# A nanobody against Schistosoma dynein light chain

The target was dynein light chain from Schistosoma: MSSLKAIIKSVDMPDVMQQDAVDICAMAIKKYSMEKDIAAFMKKEFDRKYSPSWHCIVGSHFGTYISHEAKHFIYFFLDNHAVVLFRTGTVN

The starting nanobody was: QVQLVESGGGLVQAGGSLRLSCAASGSILSIKTVGWYRQAPGKQRELVAAILRSGRTNYADSVKGRFTISRGNAKNTVYLQMNSLSVEDTAVYYCAATMAFIPSGGFPTDAYQYWGQGTQVTVSS

Co-folded model of the target and the binder:
């Protein structure tokens, strides 16, 4: 109950898309217990809704150093999961 | 850094209508969700309706079809239109706001950072 709100740690993403990330993450946590399955669900839903290529990392403790397409990055906590979700452009 | 002021409460006969207003001032562009809550004497504060920044809305089952939450054109005011009122709707109505993203369908009171003073709605038979 007290973990039902997202804590945004870092973001470069429109508000509507941030809300979608939180909602889709909440759905994934209800359906899956494994962090890899939560990440897969999030990546697939964002690829479908916002076009490829999305990437998602879900865990408790991790560092990241990544490049992302402008306005397509979020790092947040929900229900004790740390979640990084971002998009990259097409490579040659 | 956000202040909320409710208005529009009062005495109304059963079957009647009222429109509540919640005026926000301060850092209003950071608000993600606004909710209306109510508390009747001797009862716990309960959700009535919520509106997300996206425009998506959520309603308690007891008010669906009778109440409508909406946002004003200037985006600094949220309204609650209450139709077909009954004595069970008598309560103090509170406006609440949060800068947090809350998963749709979950609107616990402890997720809200800012609360108004409340406005009394009394429905007489």
């Amino acid at each position: 109950m007290s973990s039902l709100k997202a804590i945004i740690k870092s973001v470069d993403m429109p508000d509507v898309m941030q809300q979608d990330a939180v909602d889709i993450c909440a759905m994934a946590i209800k359906k899956y217990s494994m962090e890899k399955d939560i990440a897969a669900f999030m990546k697939k839903e964002f690829d479908r809704k916002y076009s490829p290529s999305w990437h998602c990392i879900v865990g408790s403790h991790f560092g990241t150093y990544i490049s992302h397409e402008a306005k397509h990055f979020i790092y947040f906590f929900l229900d004790n999961h740390a979640v990084v979700l971002f998009r990259t452009g097409t490579v040659n | 850094q956000v202040q909320l002021v409710e208005s529009g409460g009062g005495l109304v006969q059963a079957g009647g209508s009222l429109r509540l207003s919640c005026a926000a001032s301060g850092s209003i562009l950071s608000i993600k969700t606004v909710g209306w809550y109510r508390q009747a004497p001797g009862k716990q504060r309960e959700l009535v309706a919520a509106i997300l920044r996206s425009g998506r809305t959520n309603y308690a089952d007891s008010v669906k079809g009778r109440f409508t939450i909406s946002r004003g054109n200037a985006k600094n005011t949220v309204y609650l239109q209450m139709n077909s009122l009954s004595v069970e709707d008598t309560a103090v109505y509170y406006c609440a706001a949060t800068m947090a993203f809350i998963p749709s369908g979950g609107f616990p009171t402890d997720a809200y950072q800012y609360w108004g003073q409340g406005t009394q709605v009394t429905v007489s038979s």

All structures and effects on binding were computed rather than measured.

## CDR1 and CDR2 beside the target helix

Trial 1 combined K32R in CDR1 with S54Y in CDR2 (numbered sequentially along the chain). Lys32 grazed target Asp15, and Ser54 rested against target Val16. In this model, the pair appeared to leave the binder worse at binding, so the starting design remained the baseline. The variant could not be placed reliably, leaving the cause unclear.

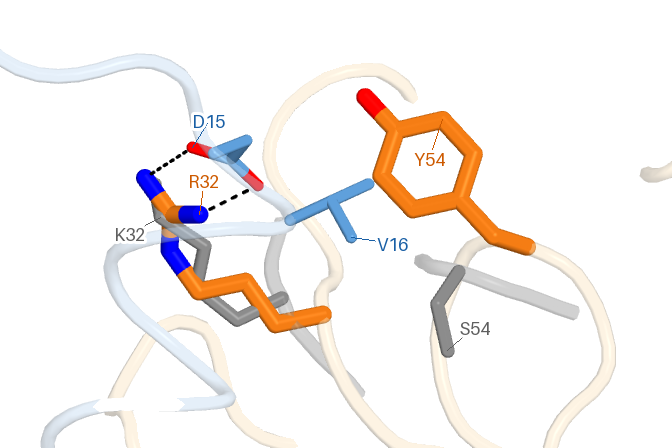
K32R and S54Y near target Asp15 and Val16, with old side chains gray, new ones orange and target residues blue. Dashes in these pictures mark polar contacts in a single prediction; the text counts only contacts that most of the models share.

## CDR3 and the target's N-terminal loop

Trial 2 made A111D, replacing an alanine that only brushed target Lys5. The variant looked like a worse binder than the baseline in the prediction. An acid near a lysine might seem attractive, but no dependable pose emerged to show such a pairing.

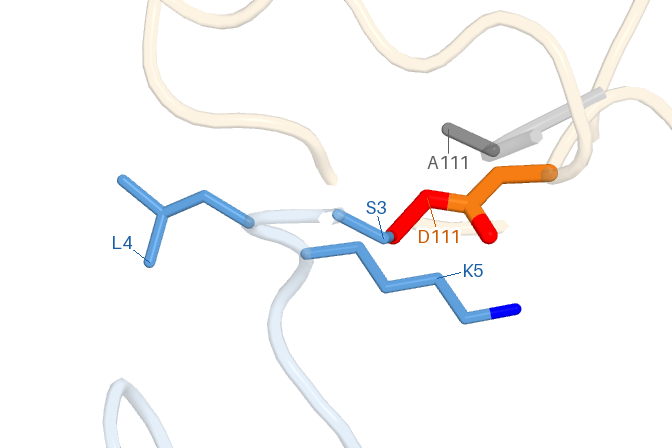
A111D beside target Ser3, Leu4 and Lys5.

Trial 3 paired A111D with G106S, at a glycine with no lasting target contact. With both mutations, the binder was predicted to hold the target more firmly, and it became the baseline. Asp111 lay against target Ser3 and Lys5, hydrogen bonding to Ser3 and to the backbone of Leu4 and Lys5. Ser106 made no steady contact. Since A111D alone had lost, replacing the flexible glycine may have helped CDR3 position the aspartate.

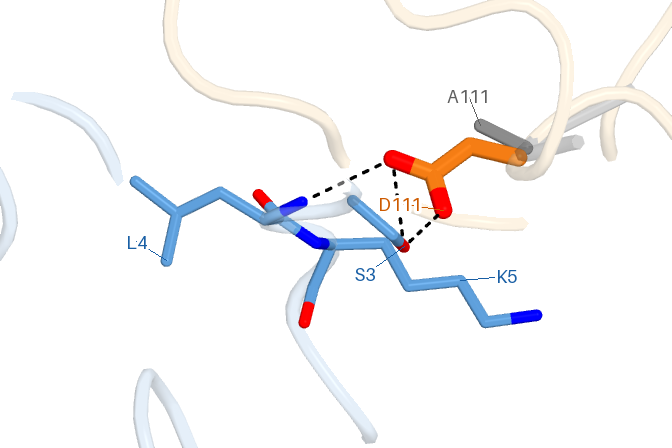
A111D in the double mutant, with target Ser3, Leu4 and Lys5.

## The hydrophobic center

Trial 4 combined I31R and F101Y. Ile31 had no regular partner, whereas Phe101 made a backbone-to-backbone hydrogen bond with target Ala6 and nestled among Ile8, Asp15, Gln18 and Gln19. Due to these mutations, the modelled interaction was severely undermined. No reliable pose was found, and the trial could not apportion blame.

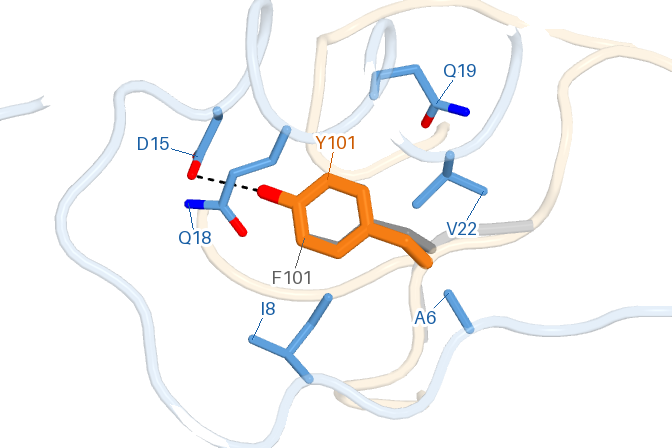
F101Y among target Ala6, Ile8, Asp15, Gln18, Gln19 and Val22.

Trial 5 made P103D, where the proline touched target Leu4, Val22, Ala26 and Leu78. In this model, the mutation appeared to leave the binder far worse at binding. Its placement was uncertain, but a carboxylate would probably be costly to bury among these nonpolar side chains, and the loop also lost proline's rigidity.

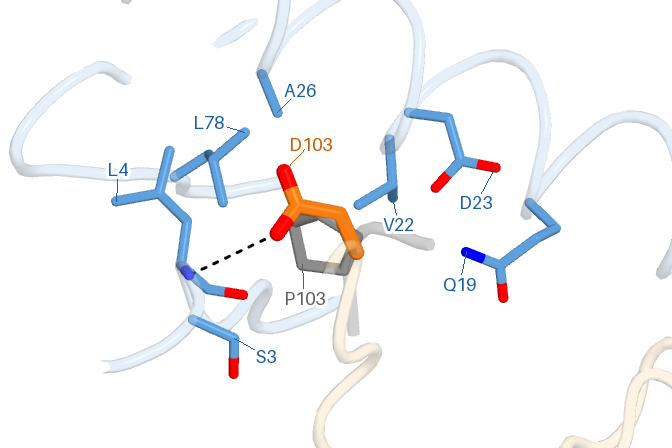
P103D with target residues including Leu4, Val22, Ala26 and Leu78.

Trial 6 joined L52F to F101Y. Leu52 leaned on target Gln19, which also bordered the binder's Phe101. The variant looked like a worse predicted binder than the baseline. Phe52 scarcely reached Gln19, while Tyr101 kept the backbone bond and hydrogen bonded to target Asp15. Poorer packing at 52, the added hydroxyl at 101, or both could have been responsible.

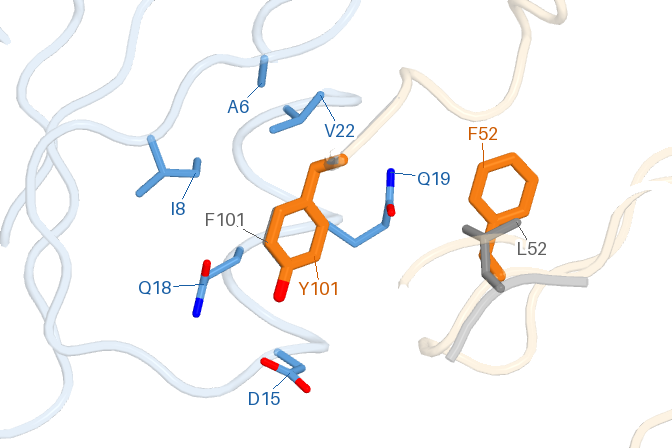
L52F and F101Y with target residues including Ile8, Asp15 and Gln19.

## Loop positions outside the contact surface

Trial 7 made Y112F, removing the hydroxyl from a CDR3 tyrosine with no persistent target contact. With Y112F, the binder was predicted to hold the target much more firmly, and the mutation was carried forward. Phe112 did not engage the target either. Elsewhere, binder Ser54 gained packing against target Val16, Phe101 traded packing on target Asp15 for Ala6, and Arg56 approached the like-charged target Lys49. Asp111 lost its bonds to the backbone of target Leu4 and Lys5. These mixed shifts did not explain the gain, which may have come through loop shape.

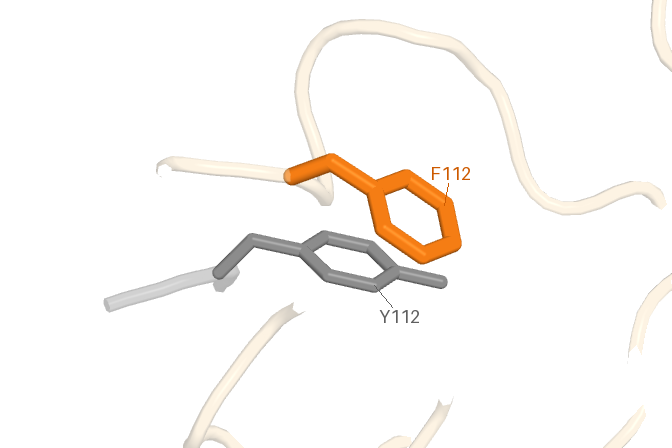
Y112F, with no target residue near enough to draw.

Trial 8 combined T33A in CDR1 with F107Y in CDR3, where neither original residue consistently touched the target. The variant looked like a better binder in the computation and became the baseline. The new residues also lacked steady contacts, suggesting an indirect effect that could not be assigned to either one.

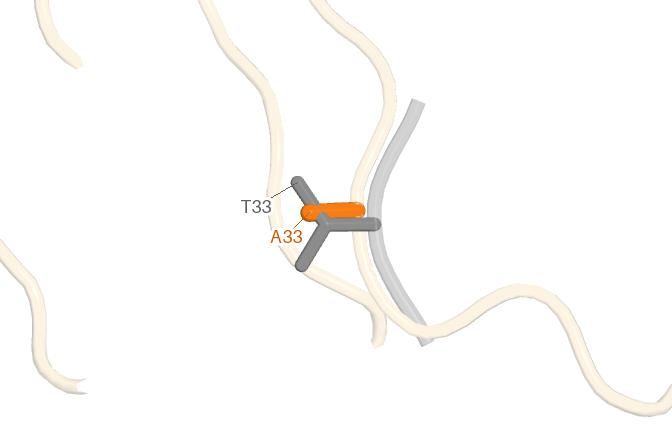
T33A, with no target residue within drawing range.

## CDR3 against the strand and helix

Trial 9 made F101S and S104K. Phe101 now contacted target Ala6, the strand residue Ile8, and Gln18, Gln19 and Val22 on the helix. Ser104 hydrogen bonded to target Asp23 through both backbone and side chain. Due to this pair, the predicted interaction was greatly weakened. No trustworthy pose resulted. Presumably any attraction between the lysine and Asp23 could not replace the ring and the serine's bonds.

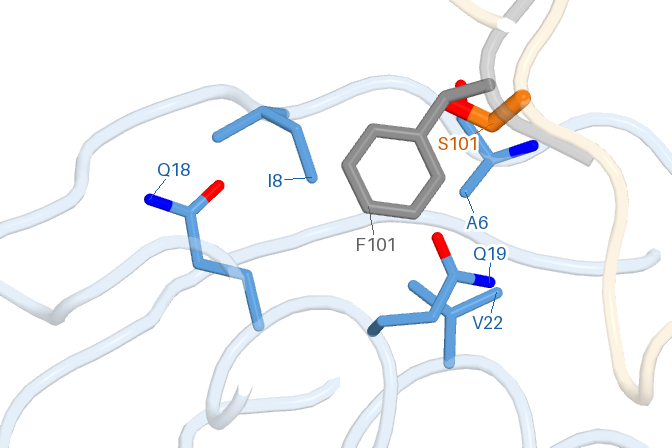
F101S laid onto the earlier design's pose, with target Ala6, Ile8, Gln18, Gln19 and Val22.

Trial 10 changed the same two residues with F101V and S104P. In this model, the mutations appeared to leave the binder much worse at binding. Val101 kept the backbone bond but no longer packed against target Ala6 or Gln18. Pro104, having neither a backbone NH nor a hydroxyl, lost both bonds to target Asp23. Either loss could have mattered.

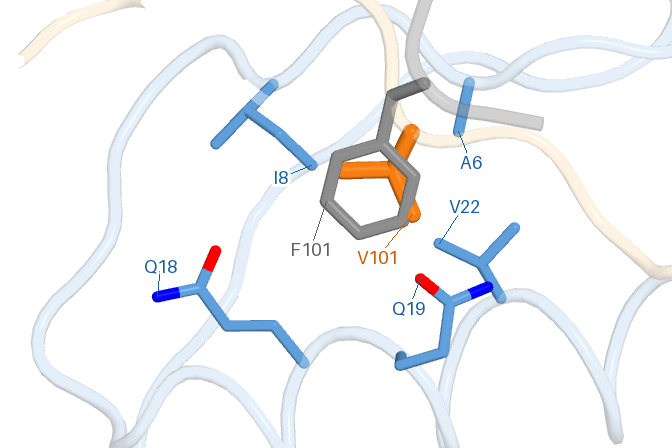
F101V among target Ala6, Ile8, Gln18, Gln19 and Val22.

## The flanking contacts of CDR3 and CDR2

Trial 11 made D111Q. In this baseline, Asp111 sat against target Ser3 and hydrogen bonded to its side chain and backbone. The variant looked like a far worse predicted binder. Gln111 rested on target Lys5 instead, and a new salt bridge from binder Lys32 to target Asp15 did not compensate. The short carboxylate probably suited Ser3 better than the longer, neutral amide did.

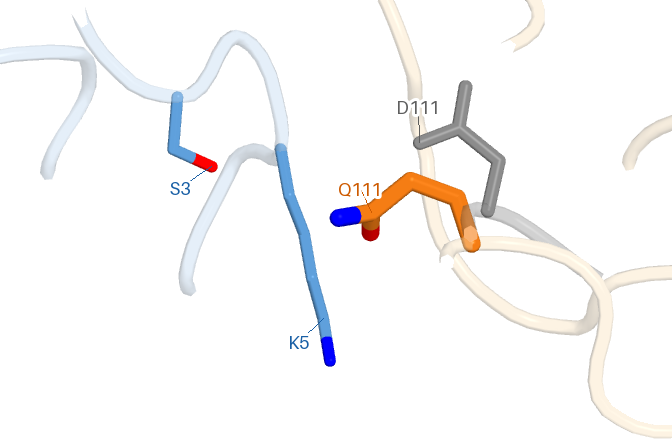
D111Q near target Ser3 and Lys5, with the old binder laid onto the new pose.

Trial 12 made L52T, shortening the side chain that lay against target Gln19. With L52T, the binder was expected to hold the target much less firmly. Thr52 still touched Gln19, but binder Ser54 no longer did, and Phe101 lost packing against target Ala6 and Val22. Leucine's size and shape may have helped seat its neighbors, a reading also compatible with the phenylalanine variant.

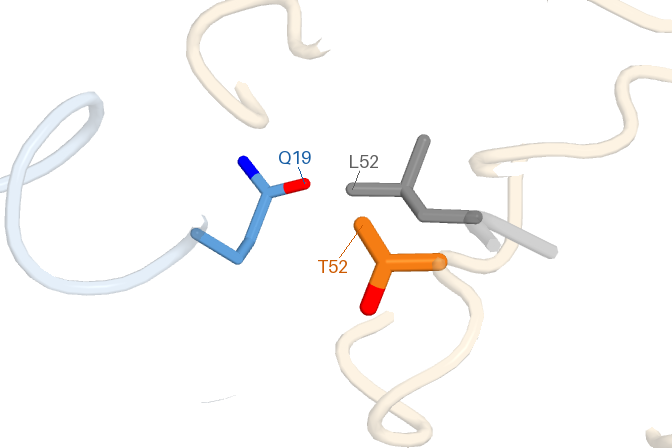
L52T beside target Gln19.

Trial 13 neutralized two acids with D110N and D111N. Asp110 bonded to the backbone of target Met1 and touched Ser2, while Asp111 held target Ser3. Due to these mutations, the computed interaction was badly undermined. Asn110 bonded to target Ser3 and Asn111 to the backbone of target Leu4, and Phe101 lost some packing. Because asparagine nearly matches aspartate in size, charge or hydrogen bonding pattern likely mattered.

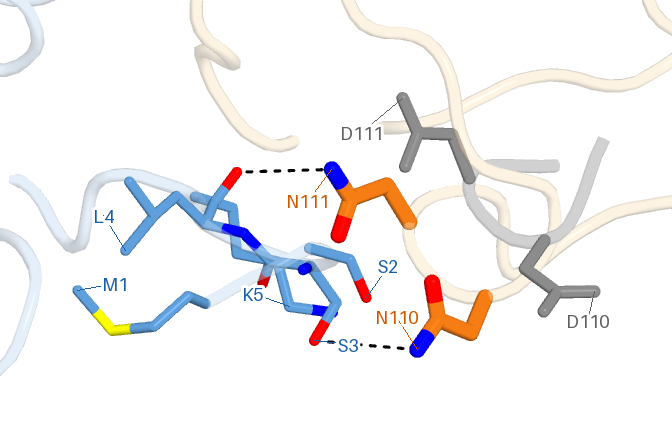
D110N and D111N along target Met1 through Lys5.

Trial 14 combined R56Y and I102E. Arg56 lay on target Gln19, near Lys49, and formed salt bridges with Asp20 and Asp23. Ile102 touched target Ser3 and bonded through its backbone to target Gln19. In this model, the pair appeared to leave the binder far worse at binding. The pose was unresolved, but removing a positive charge and adding a negative one plausibly clashed with the acidic helix.

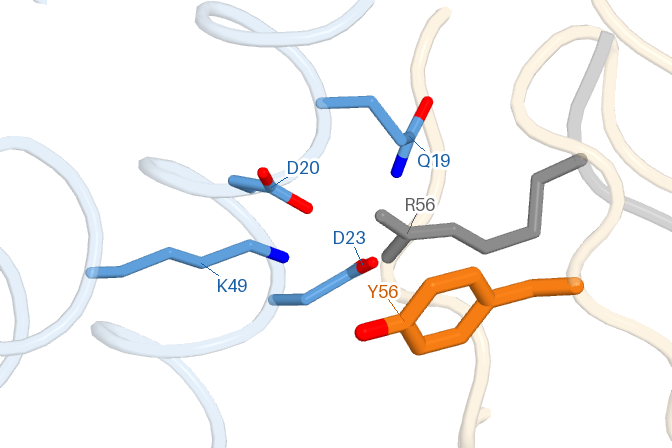
R56Y near target Gln19, Asp20, Asp23 and Lys49.

Trial 15 made D110H and D111N, again replacing the acids that held target Met1 to Ser3. The variant looked like a much worse binder than the baseline in the prediction. His110 had no stable contact, and Asn111 only rested against target Lys5. Losing the hydrogen bonds to the target's N-terminus was a likely cause.

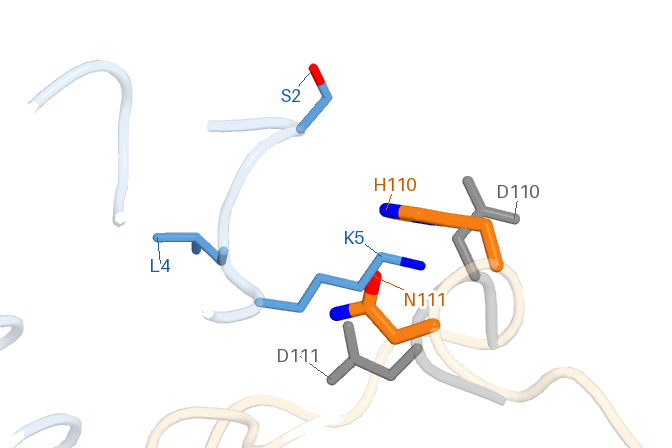
D110H and D111N near target Ser2, Leu4 and Lys5, with the old binder laid onto the new pose.

## The aromatic site

Trial 16 made F101Y alone, adding a hydroxyl to the ring seated among target Ala6, Ile8, Gln18, Gln19 and Val22. With F101Y, the binder was predicted to hold the target far less firmly. Tyr101 gained hydrogen bonds to target Asp15 and Gln18 but lost packing against Ala6, Gln19 and Val22. Accommodating the hydroxyl probably cost more than those bonds returned, consistent with both earlier Tyr101 variants.

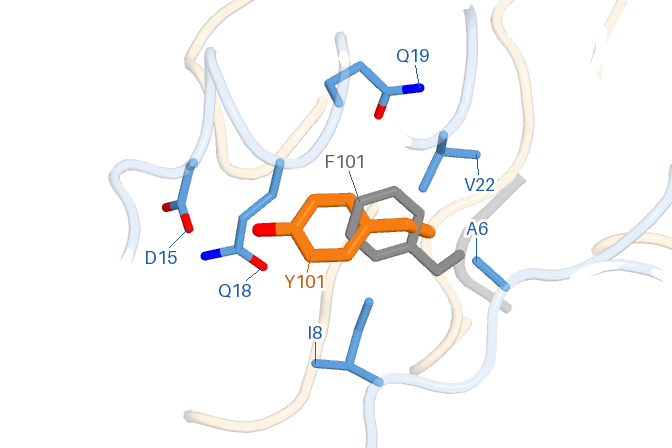
F101Y with target Ala6, Ile8, Asp15, Gln18, Gln19 and Val22.

## The interface as a whole

The best design came from trial 8 and carried T33A, G106S, F107Y, A111D and Y112F. It was predicted to bind far better than the start, with a confidently modelled interface.

Its sequence was: QVQLVESGGGLVQAGGSLRLSCAASGSILSIKAVGWYRQAPGKQRELVAAILRSGRTNYADSVKGRFTISRGNAKNTVYLQMNSLSVEDTAVYYCAATMAFIPSGSYPTDDFQYWGQGTQVTVSS

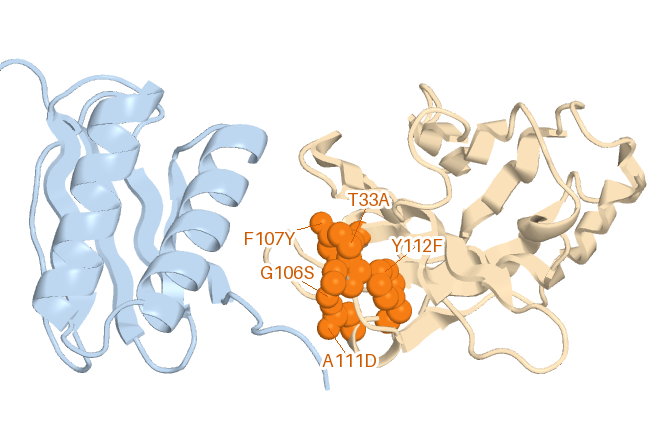
The final complex, with the target pale blue, the binder pale orange and side chains that differ from the start as orange spheres.

The predictions favored a nonpolar center in CDR3, with Phe101 between the target's strand and helix and Pro103 against target Leu4, Val22 and Ala26. Along the helix, they favored Leu52 on target Gln19. They also supported a small Ser54, a hydrogen-bonding Ser104 at target Asp23 and a positive Arg56 at target Asp20 and Asp23, although these three were changed only in double mutants. At the target's N-terminus, they preferred aspartates at binder positions 110 and 111, the latter accompanied by Ser106. Away from direct contact, they favored Phe112 and the pairing of Ala33 with Tyr107.

The changes to avoid, according to the predictions, were a hydroxyl or a smaller side chain at 101, an acid at 103, threonine at 52, and neutral replacements for the aspartate pair.